The binder covers a patch of the SKP1-like protein from Erythroxylum novogranatense where a largely hydrophobic loop lies among helices, bordered by polar and charged side chains. The binder itself is a helical minibinder of 84 residues. Every structure and outcome here reflects a computer prediction of the interface, with nothing measured in a lab.

Target sequence: MASTDDKVILKSSEGECFEVDMAVACHLQIVKSVLEDCEGSSDKVVSLFVVEAKYVAMIIEYYKTYVELEEKHEEGGFEEKLKEFEKQFLEQIDKIELKGLVMAVNYLNAPAMFDAVCTTIAKHIENKSVEYVREYFGIVNDFTPEEEAQIREEHRWAYDGVNDD

Starting design: MSEEAEELAEVIEEMIEVAAERLESGEIDEERFERIAGKLEDALKALKKDGRRAAAKKLRELLEDPEVREAYIEALRRYARRRR

Co-folded model of the target and the binder:
């Protein structure tokens, strides 16, 4: 049995501990890198220092499901089930939490979830005005009409539209 | 200072040590080292003055730099080894 049943404790920036299977932890590439130096240790604790507990919990839930789906659909259909789960899981997360989540996933270098969250954010802003996108990312400002026109010009590549200067 | 704040201080101090070792080996030059070390010292000052959350925020910003991120990963490995 080459696979390990070892548990890993992920410690959030606040000190909250989450016990997870090794299979889940190894999807977080920073965590995987640390664990590679800890072979033979019975107590595996990885402190995340820059990731808050609420995002750690979301990331763990995502990868627990990811691993379960992968195991249950080895014969096929994994990708379709994963996309169904990702849509349902991420659709319930408001824009503020999605922003924090994408930053946390990026810091941990978790590629599958990073792609899923970025895709979700992209869908939220698809075909939206520059003002909407700015508000979505927390850039709240009362620009003058001239400043708004300038910003629209700088962000035109995000919209398939006509030049109306 | 809380246990979490002490742990963060240890990791930041270890990141400075990793950067110093890379300077000695020639992997980075003095200008690069001084910039990285200075920013990490600012994070340590923020920890003492404004607490763990302020320092973590500064560190998150610094981790956008790949060389700082590599030092962070190495510091995490060393920290984990010392804690066993």
């Amino acid at each position: 049995m080459a696979s390990t049943d070892d548990k890993v404790i992920l410690k959030s920036s606040e000190g909250e501990c989450f016990e997870v299977d090794m299979a889940v932890a190894c999807h977080l590439q920073i965590v995987k890198s640390v664990l590679e130096d800890c072979e033979g240790s019975s107590d595996k604790v990885v402190s995340l220092f820059v990731v808050e507990a609420k995002y750690v919990a979301m990331i763990i839930e995502y990868y627990k499901t990811y691993v379960e789906l992968e195991e249950k659909h080895e014969e096929g259909g994994f990708e379709e089930k994963l996309k169904e789960f990702e849509k349902q899981f991420l659709e319930q997360i408001d824009k503020i939490e999605l922003k924090g989540l994408v930053m946390a996933v990026n810091y941990l270098n978790a590629p599958a979830m990073f792609d899923a969250v970025c895709t979700t954010i992209a869908k939220h802003i698809e075909n939206k005005s520059v003002e909407y996108v700015r508000e979505y990312f927390g850039i709240v400002n009362d620009f003058t009409p001239e400043e708004e026109a300038q910003i629209r010009e700088e962000h035109r590549w995000a919209y398939d539209g006509v030049n109306d200067d | 200072m809380s246990e979490e704040a002490e742990e963060l201080a240890e990791v930041i101090e270890e990141m400075i040590e990793v950067a110093a070792e890379r300077l000695e080996s020639g992997e980075i030059d003095e200008e690069r080292f001084e910039r990285i070390a200075g920013k990490l010292e600012d994070a340590l000052k923020a920890l003492k003055k404004d607490g763990r959350r302020a320092a973590a925020k500064k560190l998150r910003e610094l981790l956008e730099d790949p060389e700082v991120r590599e030092a962070y990963i190495e510091a995490l490995r060393r920290y984990a080894r010392r804690r066993r």

Below, a "position" always belongs to the binder, and names such as F49 belong to the target. Each round modifies the running best, initially the starting design.

What comes of R to K at position 77, where arginine hydrogen-bonds to the S33 backbone, rests on V34 and forms a salt bridge with D37?

The change is predicted to be beneficial and enters the running best. Lysine lies against all three residues, but without the salt bridge, so the contacts do not explain the gain.

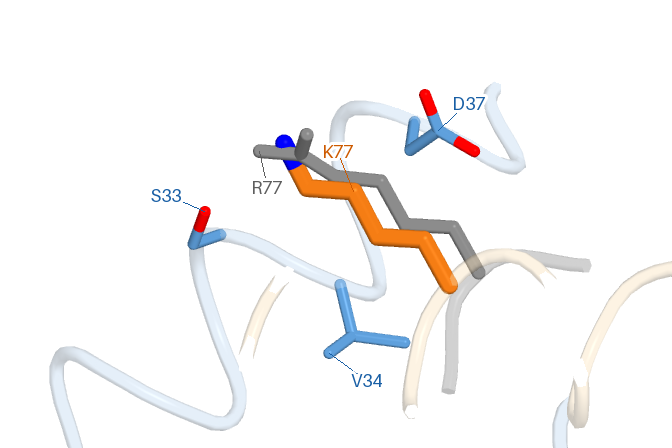
R to K at position 77 beside S33, V34 and D37, with the old side chain gray, the new one orange and target residues blue. In every panel, a dashed line is a polar contact in that particular model; the description keeps to bonds found in a majority of the models.

How about A to V at position 56, which grazes F49 and V50, with R to K at position 69, which hydrogen-bonds to the N106 and Y107 backbones?

The pair outperforms the running best in silico and is carried forward. Valine settles against V50, while lysine bonds to N109 and the N106 backbone. Elsewhere, position 60 gains a salt bridge with E52 and position 52 loses some contact with S13. Fuller packing on V50 may help, though neither change is tested alone.

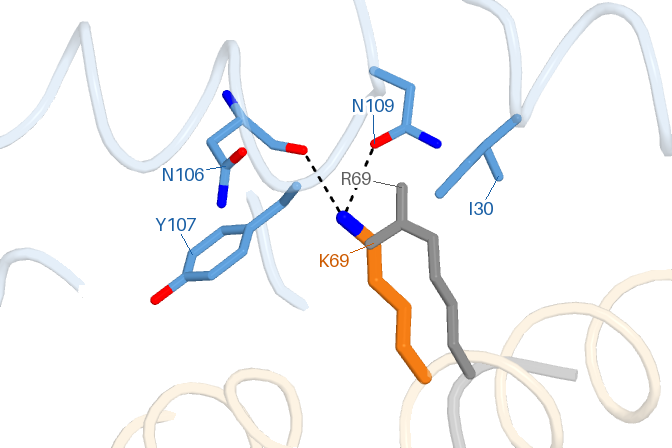
R to K at position 69, with I30, N106, Y107 and N109.

Does V to L at position 11, which leans on F49, make a difference?

It is predicted to be neutral, and valine stays. Leucine also meets F49, suggesting that the extra carbon adds little.

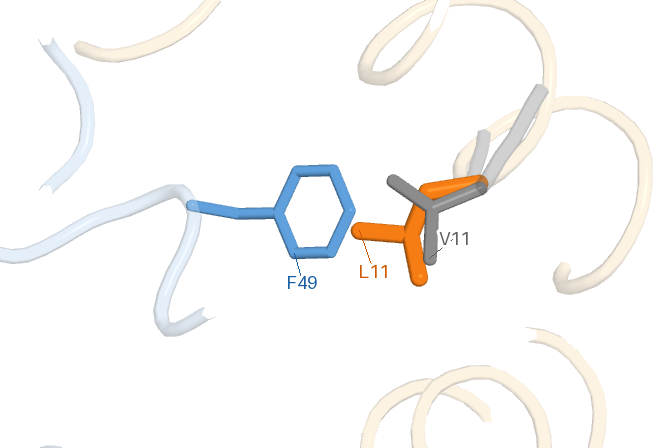
V to L at position 11, beside F49.

What about R to F at position 60, where arginine lies against V50 and Y107, hydrogen-bonds to the V50 backbone and pairs with E52?

This design is predicted to bind far worse and is dropped. Phenylalanine touches M103 and Y107, but its ring supplies neither the hydrogen bond nor the charge, which probably explains the loss. Positions 69 and 72 also lose bonds to the target's backbone.

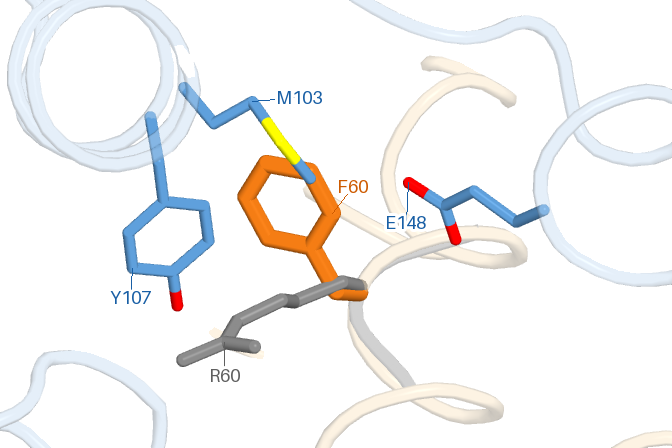
R to F at position 60 near M103, Y107 and E148, with the old binder overlaid on the new pose.

Glutamate at position 7 forms a salt bridge with K11 and touches F49, so what does E to Y do there?

It underperforms in silico, and glutamate remains. Tyrosine still reaches F49 but has no charge to offer K11, so the salt bridge seems to matter.

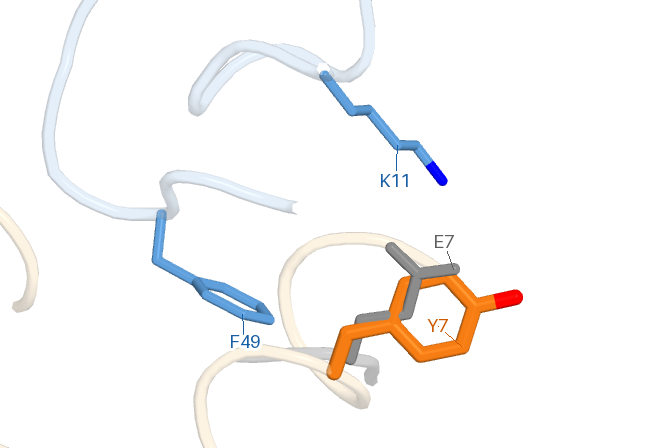
E to Y at position 7, with K11 and F49.

What follows from R to V at position 52, which bonds to the S13 backbone and touches E14, plus E to G at position 64, which touches T144?

The combination is predicted to be deleterious and is set aside. Valine only brushes S13, and glycine makes no lasting contact. Either loss could be responsible, as could glycine's tendency to loosen a helix.

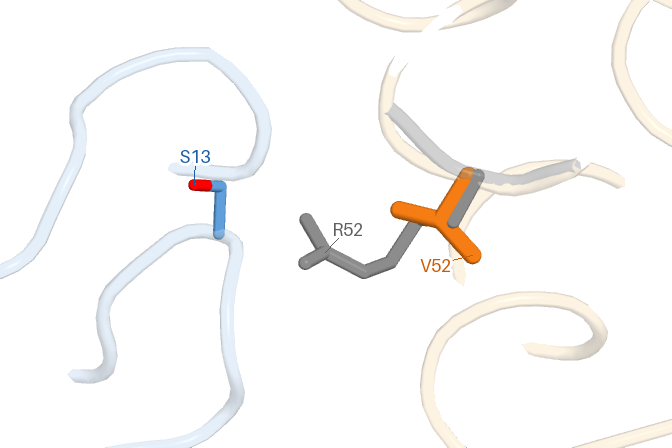
R to V at position 52 near S13, with the old binder overlaid on the new pose.

How does R to N at position 60, the partner of V50, E52 and Y107, fare with K to H at position 77, which meets S33, V34 and D37?

Predicted binding is much worse, so neither is kept. Histidine hydrogen-bonds to S33 and D37. Asparagine keeps the V50 backbone bond and contact with Y107, but loses the V50 packing and the salt bridge, hinting that the hydrogen bond alone is not enough.

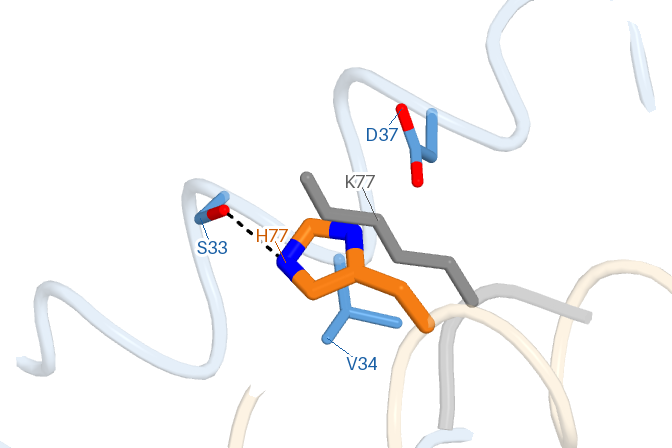
K to H at position 77, with S33, V34 and D37.

And R to E at position 60, replacing the arginine paired with E52, alongside L to I at position 76, which sits on V34 and F49?

This round underperforms badly in silico, leaving the running best intact. Isoleucine keeps both of leucine's partners, whereas glutamate holds only Y107. Placing a negative charge near E52 is the likelier cause.

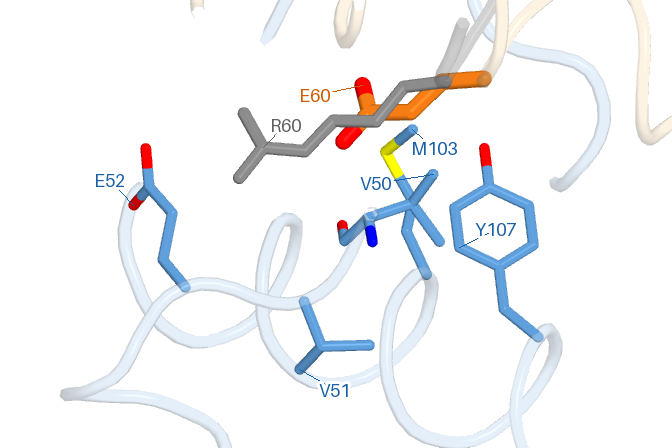
R to E at position 60, with V50, V51, E52, M103 and Y107.

What if V to W at position 11, against F49, accompanies R to V at position 60, against V50, E52 and Y107?

The pair is predicted to be strongly deleterious and is discarded. Tryptophan stays on F49. Valine touches V50 and M103 but lacks arginine's polar bonds, a plausible cause, although tryptophan's bulk may contribute.

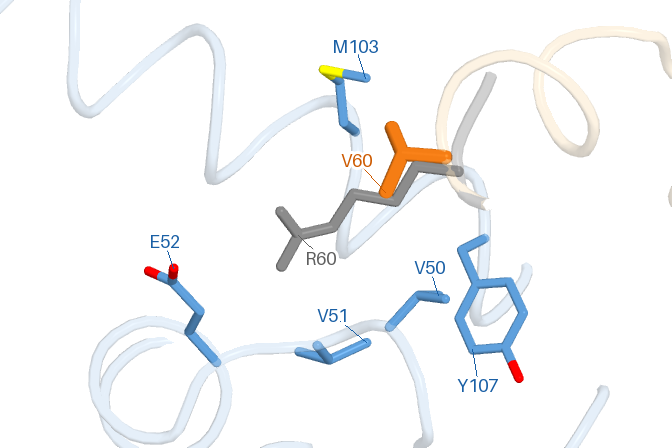
R to V at position 60, among V50, V51, E52, M103 and Y107.

What happens with R to A at position 60 and R to I at position 81, whose arginines form salt bridges with E52 and D37 respectively?

The design is predicted to bind far worse, and both arginines stay. Alanine still touches V50 and Y107, while isoleucine scarcely reaches D37 and C38. Both salt bridges vanish, which likely matters on this acidic surface.

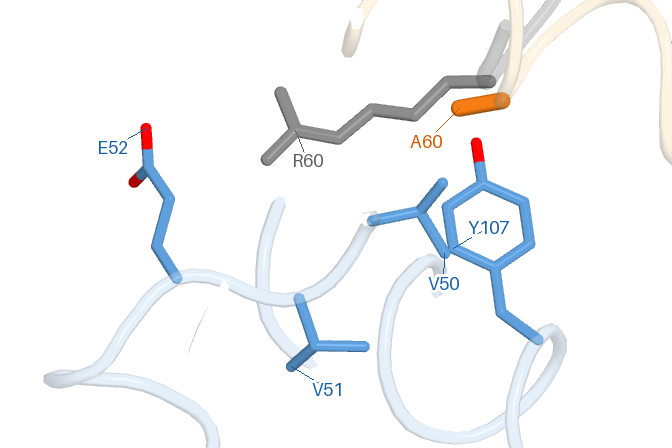
R to A at position 60, with V50, V51, E52 and Y107.

How about R to N at position 52, which contacts S13 and E14, with L to Q at position 76, which covers V34 and F49?

In silico it underperforms by a wide margin and goes no further. Asparagine preserves the S13 backbone bond. Glutamine keeps F49 and bonds to the S47 backbone, but leaves V34. A polar amide may suit this hydrophobic spot poorly, though its effect is not isolated.

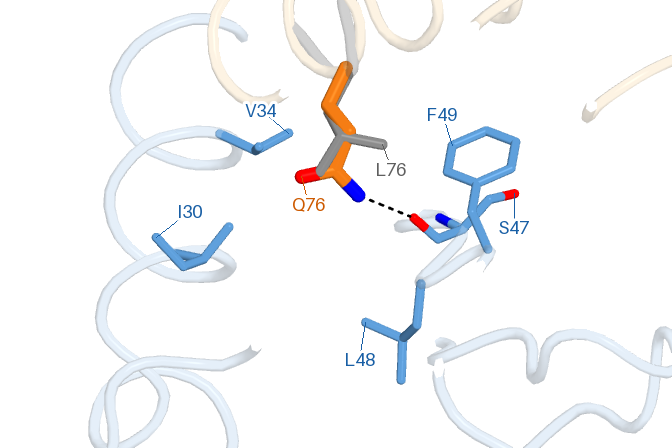
L to Q at position 76, with I30, V34, S47, L48 and F49.

What results from R to M at position 60, amid V50, E52 and Y107, plus I to E at position 73, which rests on I30?

Binding is predicted to be worse, and the running best stands. Glutamate keeps I30 and adds a hydrogen bond to S33. Methionine lies along V50, M103 and Y107, perhaps imitating arginine's long stem, but cannot pair with E52.

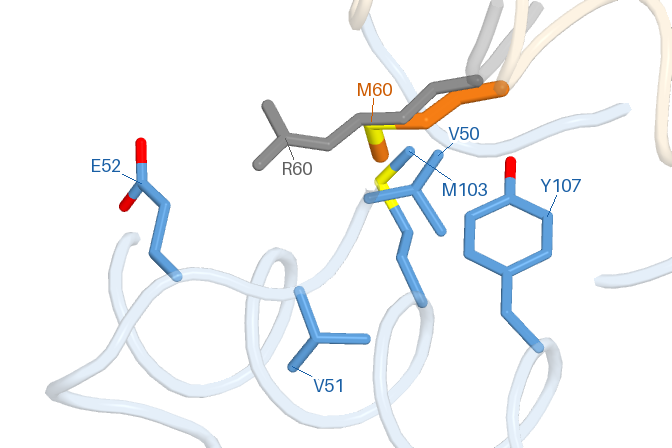
R to M at position 60, with V50, V51, E52, M103 and Y107.

What of E to S at position 4, which lies on E14 and G15, together with E to V at position 64, beside T144?

These changes are predicted to be deleterious and are left behind. Serine has no stable partner, valine meets E146 and E147, and position 56 slips off V50. The lost packing may outweigh any benefit of removing negative charges near acidic residues.

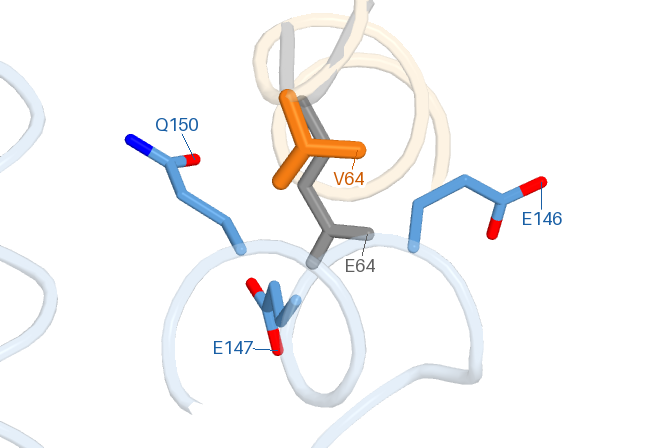
E to V at position 64 near E146, E147 and Q150, with the old binder overlaid on the new pose.

How does E to M at position 4, next to E14 and G15, combine with V to N at position 56, on V50?

The result underperforms in silico and is not retained. Methionine touches K11, S13 and G15, while asparagine trades V50 packing for a bond to the F49 backbone. That fits a preference for hydrophobic contact at position 56, without proving it.

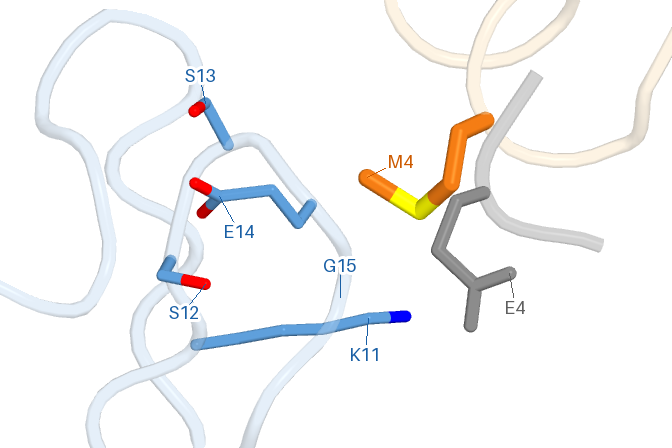
E to M at position 4, with K11, S12, S13, E14 and G15.

What about I to T at position 73, which rests on I30, with Y to F at position 79, which rests on F49?

This pair is predicted to bind better and becomes the running best. Threonine only skims I30, S33 and V34, phenylalanine stays on F49, and position 69 gains contact with Y107. That contact also appears in losing rounds, so the reason for the gain is unclear.

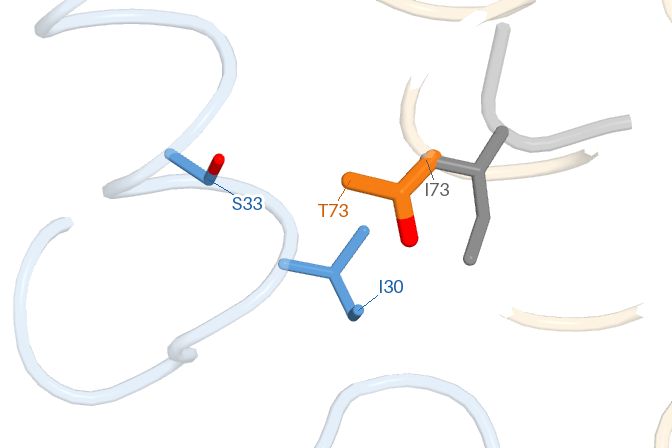
I to T at position 73, with I30 and S33.

Which design is best overall?

It carries A to V at position 56, R to K at 69, I to T at 73, R to K at 77 and Y to F at 79. It is predicted to bind far better than the start, with a confidently modelled interface.

Final design: MSEEAEELAEVIEEMIEVAAERLESGEIDEERFERIAGKLEDALKALKKDGRRAAVKKLRELLEDPEVKEAYTEALKRFARRRR

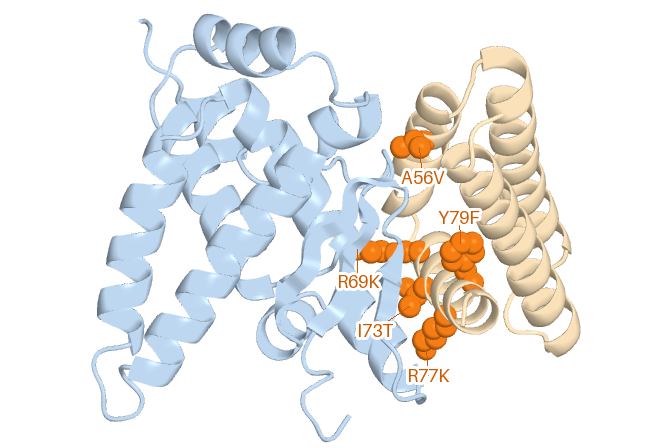
The whole final complex, with the target pale blue, the binder pale orange and side chains that differ from the start as orange spheres.

What does this target want from a binder?

The predictions favor hydrophobic cover for the loop: positions 8, 11, 76 and 79 around F49, and positions 56, 59 and 63 on V50. Most clearly, they favor arginine at position 60, which combines packing, a V50 backbone bond and a salt bridge with E52. Every design replacing it underperforms in silico, though only phenylalanine is tried alone.

Around the rim, they favor glutamate at position 7 for K11 and lysine at 77 against S33, V34 and D37. Paired changes give softer support to glutamate at positions 4 and 64, lysine at 69, and arginine at 52 and 81. They argue against giving up salt bridges or putting polar amides at positions 56 and 76, even in exchange for a new hydrogen bond.